Mutating a minibinder against holo-[acyl-carrier-protein] synthase

The target is holo-[acyl-carrier-protein] synthase from an unclassified member of the Elusimicrobiota.

Target sequence: MRYRQAAQPGQERDGALMPSKPRKQPPAVAGLGVDLAEVARIKRLAAKPAFLKRVFTLGELAYAGKSKNRFERLAARFAVKEAVIKALDETSLPLNAIEVENTESGRPRVGVRGRPGLQLMVSISHTATYAVAAVIAFKA

Starting binder sequence: DEDEEDEEDEEYAEELKAILEEEMEENGGDFDDEILEEIKNMSESEIIEFIENYLEEIDELARRRR

Folding the sequences together gives this model.
Amino acid sequence: MRYRQAAQPGQERDGALMPSKPRKQPPAVAGLGVDLAEVARIKRLAAKPAFLKRVFTLGELAYAGKSKNRFERLAARFAVKEAVIKALDETSLPLNAIEVENTESGRPRVGVRGRPGLQLMVSISHTATYAVAAVIAFKA
Amino acid sequence: DEDEEDEEDEEYAEELKAILEEEMEENGGDFDDEILEEIKNMSESEIIEFIENYLEEIDELARRRR
């Protein structure tokens, strides 16, 4: 039987035997996704007119274009988007509804359009040839 | 080869312009024909800067409507 954490006013719970005031628990993990993207494959797909628009947001395309290694940046974003879909188990989620941003420090963050309360963590690593992304989704 | 890289940059810039114009139209923007013509003549660095400014304006408008 589970007792309520918040005691009723004037409650009888023994303070010496009760757990200390509970700390906020970290959110539970709801899912994990990992994806590996080949840079050369992304470059080949990008030559098709509809690919960039279907997969990337305009902000992601602008960010990638600021680098001589634009397809490394695009491959990293593609890997993140695929990892998000796997972590959420939502195969119908449009890839361009998932937006990857970098903070001023260069740390990646990821969100999904229309879902501001969704908590995701992301990590990215890449070489000139491959990008890998891991995403953890948390329960609301 | 530098010539091949220059063609890829031009192709990328043209795709950015096309996507921007479609999004401006979809977002209900009523942009001046002169601005649309200027977009067509932008270099890759110019279109990237324009896009960044455009996205900032859209974000500010969304904040004001909240």

Every structure and binding outcome described here comes from computation, and none has been measured.

The first step mutates the starting binder, which serves as the reference, with E23->K and E26->Q. Predicted affinity is much lower. In the reference, E23 rests against target L58 and E26 forms a salt bridge with target K53. The variant cannot be placed reliably, so its contacts are unknown. Removing two acids and adding a positive charge near K53 may be unfavorable, but the two mutations cannot be judged separately.

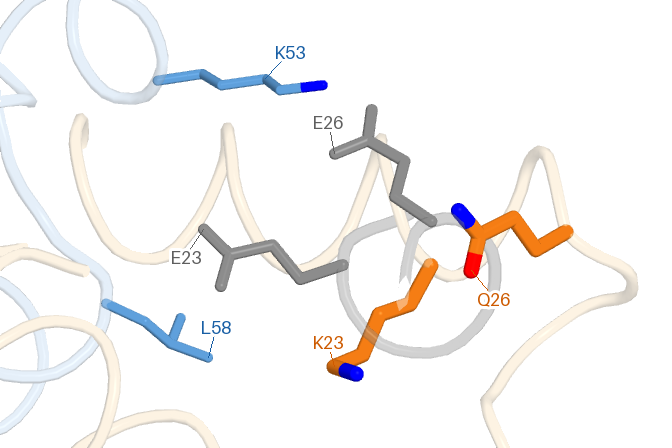
E23->K and E26->Q, overlaid on the reference pose near target K53 and L58, with old side chains in gray, new ones in orange and target residues in blue. Each close-up shows one of several predicted models, with close polar atoms joined by dashes; the text follows the consensus of the predictions, so the two can differ.

The next step combines Y12->F with E23->R and is predicted to weaken binding greatly. Y12, in the binder's first helix, packs against target L52, G65 and R70 and hydrogen bonds to the backbone of L61. Phenylalanine lacks the hydroxyl for such a bond, while arginine again reverses the charge beside target L58. Either could be responsible, and the variant has no dependable pose to consult.

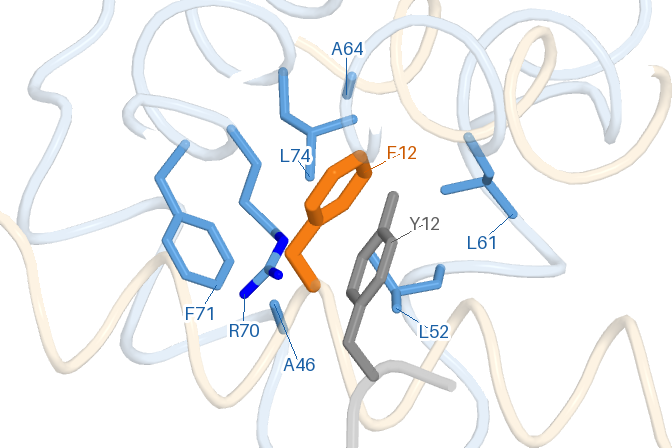
Y12->F, overlaid on the reference pose among target residues including L52, L61 and R70.

In the binder's third helix, E44->Y is predicted to be beneficial. The glutamate forms a salt bridge with target R70. Tyrosine instead packs against G65 and R70, hydrogen bonding to R70 and to the backbone of G65, while binder Y12 gives up its own contact with G65. Glycine leaves the surface of a helix exposed, and covering it with a large, uncharged side chain may be worth more than the salt bridge. This variant becomes the reference.

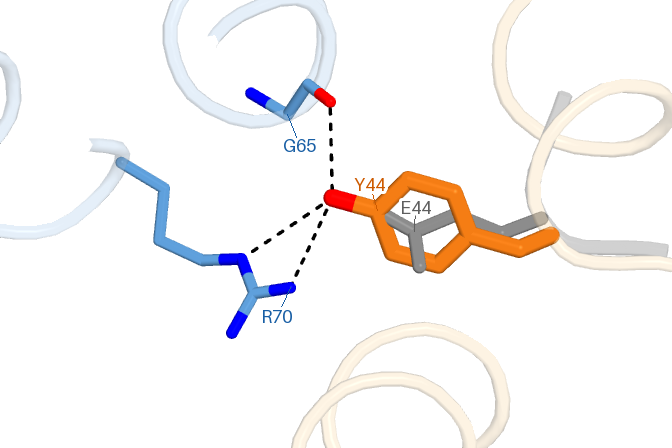
E44->Y beside target G65 and R70.

With E15->K in the first helix, predicted affinity is lower. E15 packs against target L52. Lysine keeps that contact, adds P49 and hydrogen bonds to the backbone of target A46 and A47, and binder I19 gains contact with L61. These additions do not explain the loss. One possibility is that a positive charge is poorly suited to a target face already rich in lysine and arginine.

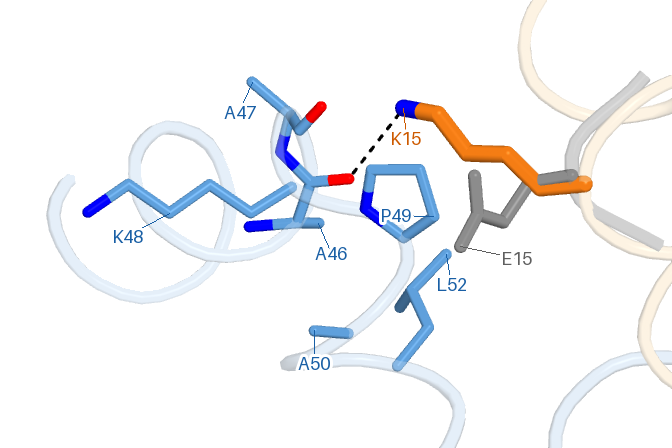
E15->K near target A46, A47, P49 and L52.

At the same position, E15->F is predicted to be neutral. Where glutamate touches only target L52, the ring also reaches P49, K53 and L61. However, binder I19 loses its contact with L52, and E8 loses its salt bridge with target K43. The gains and losses may cancel, and the reference is kept.

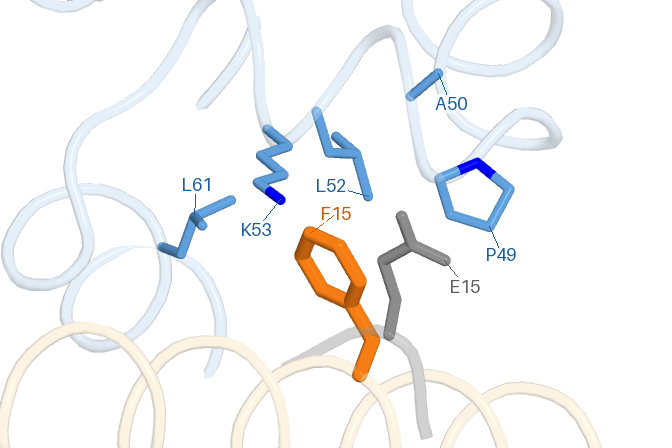
E15->F with target P49, L52, K53 and L61.

The mutation Y12->E is predicted to be strongly deleterious. In the current reference, Y12 lies against target L52, L61 and R70 and retains its hydrogen bond to the L61 backbone. No trustworthy pose emerges with glutamate. Although an acid could in principle pair with R70, it is probably a poor substitute for a ring among the leucines.

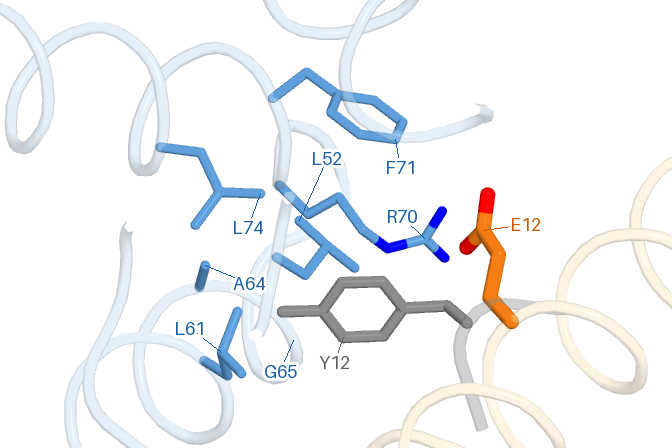
Y12->E, overlaid on the reference pose near target L52, L61 and R70.

Predicted affinity is essentially unchanged by E23->Y. Both the old and the new side chain pack against target L58, so the ring finds no additional partner. The negative charge at this position appears dispensable, and the reference stays as it is.

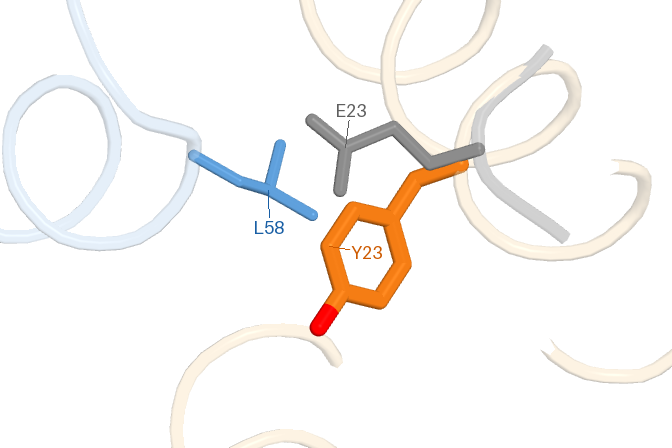
E23->Y next to target L58.

Together, E23->S and L55->F are predicted to weaken binding substantially. The short serine all but loses the contact that E23 makes with target L58. In the third helix, L55 only grazes target L58 and G59, whereas phenylalanine packs against G59. Reduced cover of L58 or an awkward fit of the ring could account for the result, and this step cannot distinguish them.

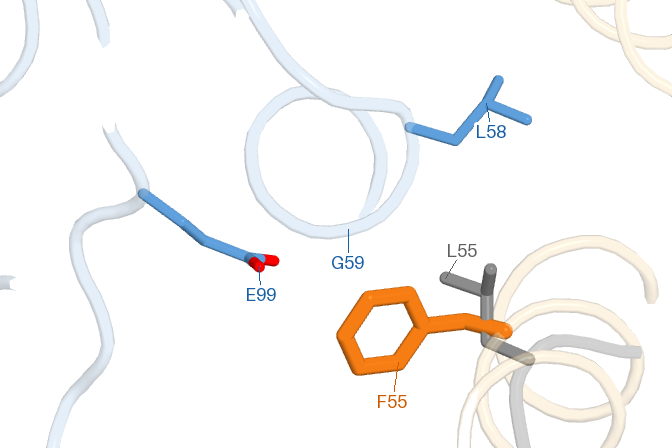
L55->F near target L58, G59 and E99.

The pair E8->Q and Y12->W gives much lower predicted affinity. Glutamine forfeits the salt bridge from E8 to target K43 and only brushes K43 and R70. Tryptophan keeps the packing against target L52, L61 and R70 and extends to L74, but the hydrogen bond to the L61 backbone disappears. Binder I19 also loses L52. The added packing may be too little to repay the lost polar interactions, although neither mutation is tested alone.

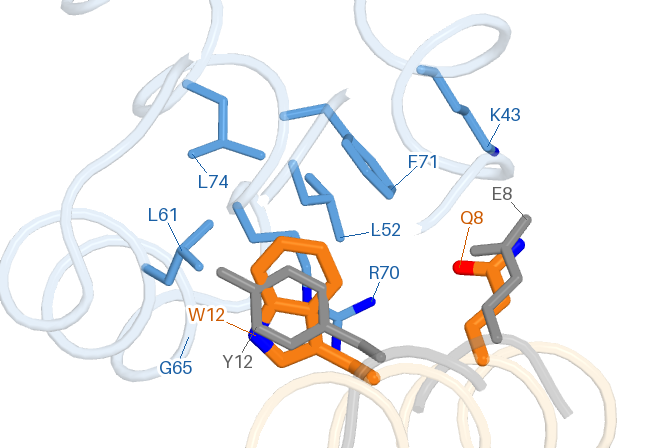
Y12->W and E8->Q among target residues including K43, L61, R70 and L74.

The step E23->Q leaves predicted affinity about where it is, and the mutation is not retained. Glutamine is close to glutamate in size and rests against target L58 in the same way. Taken with the tyrosine result, this suggests that the position accepts varied uncharged side chains long enough to reach the leucine.

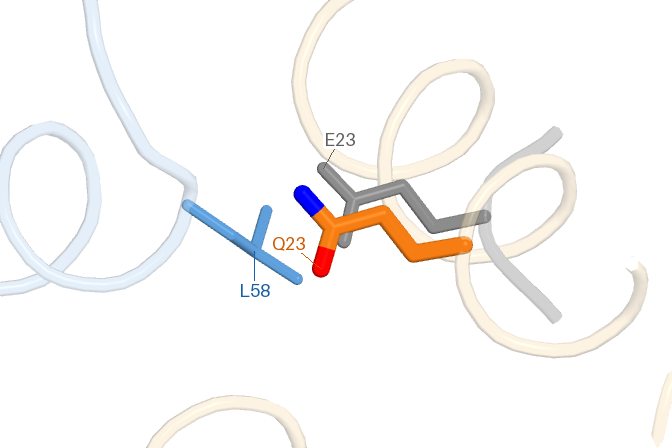
E23->Q beside target L58.

For Y44->R, the prediction is a large loss of affinity. Arginine preserves the hydrogen bond to the backbone of target G65, but loses the tyrosine's packing on G65 and R70 and its hydrogen bond to R70. Binder I19 also slips away from target L52. A positive side chain close to target K66 and R70 is probably repelled, and the backbone hydrogen bond does not appear to compensate.

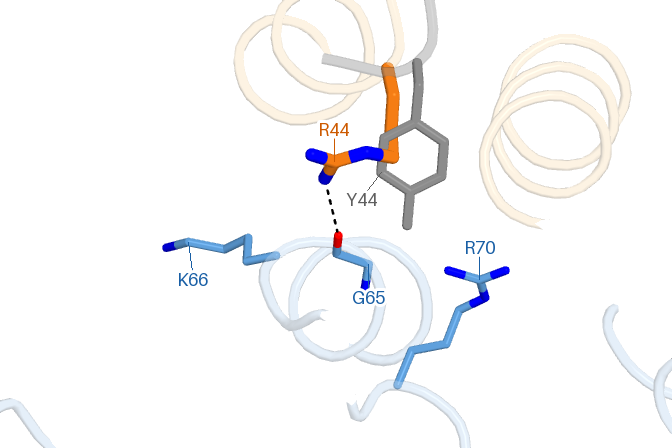
Y44->R near target G65, K66 and R70.

Introducing L16->Y with I48->Q is predicted to be highly deleterious. L16 in the first helix packs against target L61, and I48 in the third covers A62, G65 and K66. The variant's position on the target is too uncertain to assign contacts. A bulkier residue at one site and a polar one at the other could each disturb a close nonpolar fit.

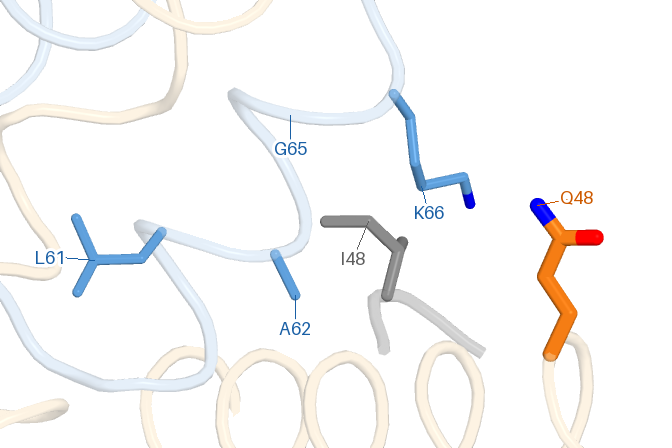
I48->Q, overlaid on the reference pose by target L61, A62, G65 and K66.

Predicted affinity is also far lower with E8->W and Y44->S. Tryptophan exchanges the salt bridge to target K43 for packing against A46, R70 and F71. Serine makes no lasting contact with the target, giving up all of the tyrosine's interactions with G65 and R70. The new packing does not rescue the pair, but the effect of the tryptophan alone remains unknown.

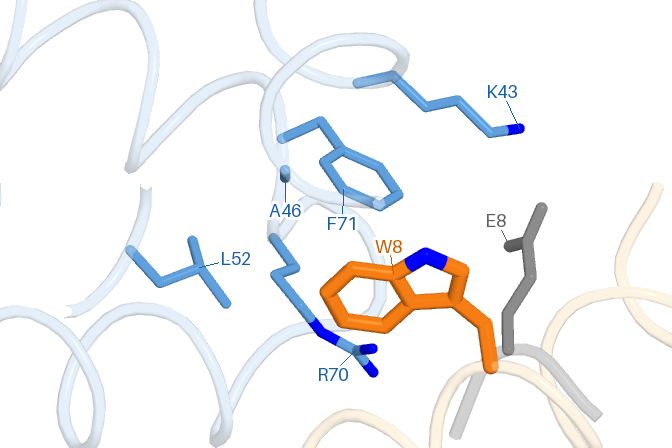
E8->W among target K43, A46, L52, R70 and F71.

The mutation E15->Y is predicted to weaken binding. Like phenylalanine, tyrosine extends the original contact with target L52 to P49, K53 and L61, and it adds hydrogen bonds to the backbone of P49 and K53. Meanwhile, binder I19 loses L52 and binder E22 loses its packing on K53. A ring here may simply take over surface from its neighbors, though the contacts do not clearly explain why tyrosine fares worse than phenylalanine.

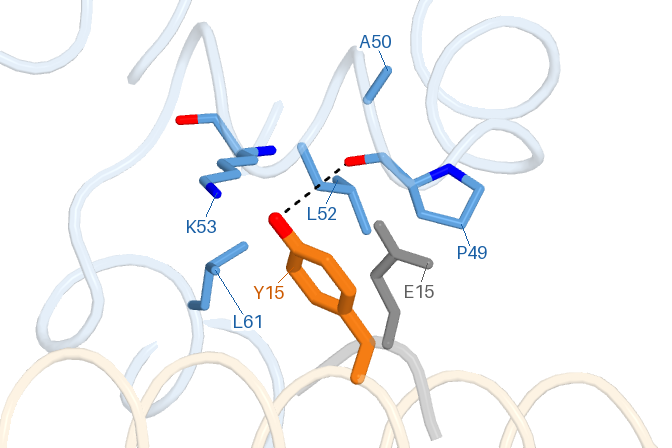
E15->Y with target P49, L52, K53 and L61.

With Y12->D, predicted affinity falls sharply. As with glutamate, no reliable pose is found. Aspartate is shorter still and seems unlikely to reproduce the tyrosine's packing on target L52, L61 and R70 or its hydrogen bond to the L61 backbone.

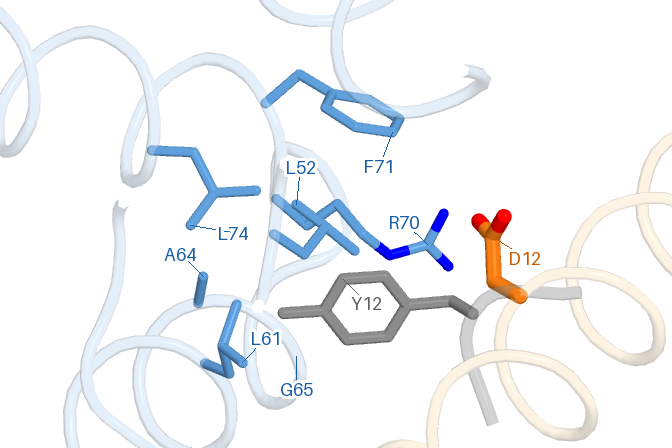
Y12->D, overlaid on the reference pose near target L52, L61 and R70.

An aspartate in the third helix, Y44->D, is predicted to weaken binding greatly. The tyrosine's contacts with target G65 and R70 vanish and no stable ones replace them, although binder Y12 regains G65. Aspartate has the charge of the original glutamate but forms no salt bridge with R70, perhaps because it is too short.

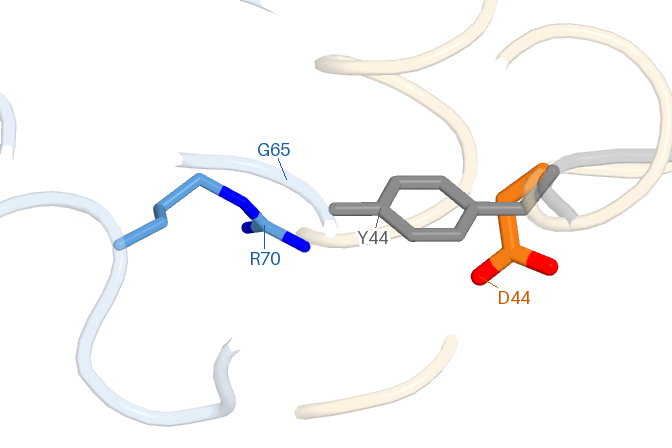
Y44->D near target G65 and R70.

In the first helix, D9->P is predicted to be deleterious. D9 forms a salt bridge with target R70, which proline scarcely touches. The salt bridge from binder E8 to target K43 and the hydrogen bond from binder Y44 to R70 are lost too. Proline both removes the charge and may distort the helix, which could explain why the effect spreads.

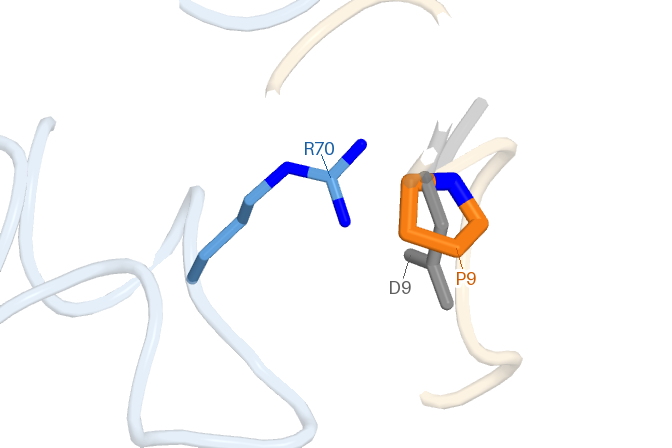
D9->P beside target R70.

The step combining E15->A with Y44->L is predicted to strengthen binding, and the variant becomes the reference. Alanine packs against target P49, where glutamate touches L52. Leucine gives up the tyrosine's hydrogen bonds and lies only loosely against target G65 and R70. Elsewhere, binder Y12 gains G65 but loses its packing on L52 and L61, L20 loses L58, I19 gains L61, and E26 regains its salt bridge with K53. The benefit may come from this resettling of the interface, and it cannot be assigned to either mutation. The tyrosine's hydrogen bonds are evidently not essential in this combination.

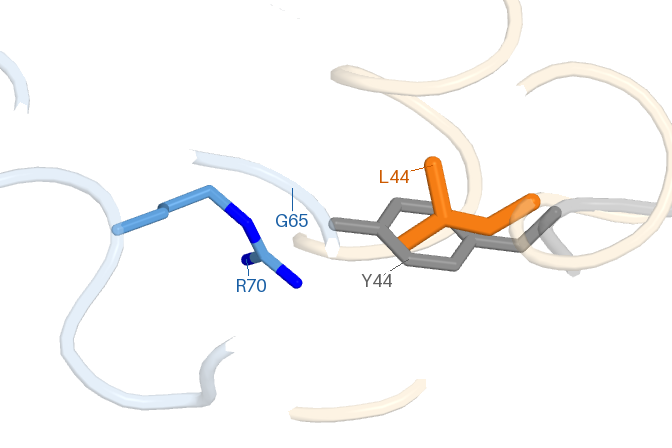
Y44->L near target G65 and R70.

This variant is the best design overall. It differs from the start by E15->A and E44->L, has much higher predicted affinity, and forms a confidently modelled interface.

Final binder sequence: DEDEEDEEDEEYAEALKAILEEEMEENGGDFDDEILEEIKNMSLSEIIEFIENYLEEIDELARRRR

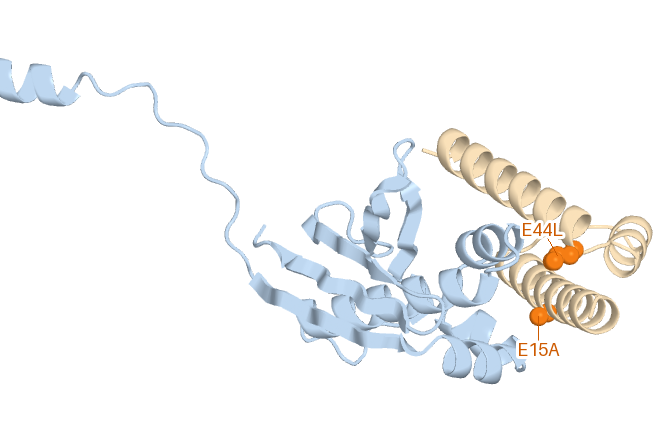
The final complex, with the target in pale blue, the binder in pale orange and the side chains that differ from the start as orange spheres.

The predictions favor a binder that covers the target's nonpolar helical surface and meets the surrounding positive charges with acids. Binder L16 and I19 cover target L61, with I19 also reaching L52, K53 and L58. I48 lies over target A62, G65 and K66, while I51, Y54 and L55 gather on L58. Around them, binder E8 pairs with K43, D9 with R70, E23 and E26 with K53, and E52 with K66. Many of these positions are not mutated alone, so their roles rest mainly on modelled contacts.

Position 12 is best left as tyrosine, which offers both a ring and a hydrogen bond to the target's L61 backbone. Position 44 appears to favor a sizeable uncharged side chain, either tyrosine or, alongside A15, leucine. Position 15 gains nothing from a ring and is small in the best design, while position 23 accepts glutamate, glutamine or tyrosine against L58. The predictions argue against acids at 12, aspartate or arginine at 44, lysine or tyrosine at 15, and proline at 9. More broadly, they disfavor adding positive charge against this face of the target, and they do not reward extra contacts that come at the expense of existing ones.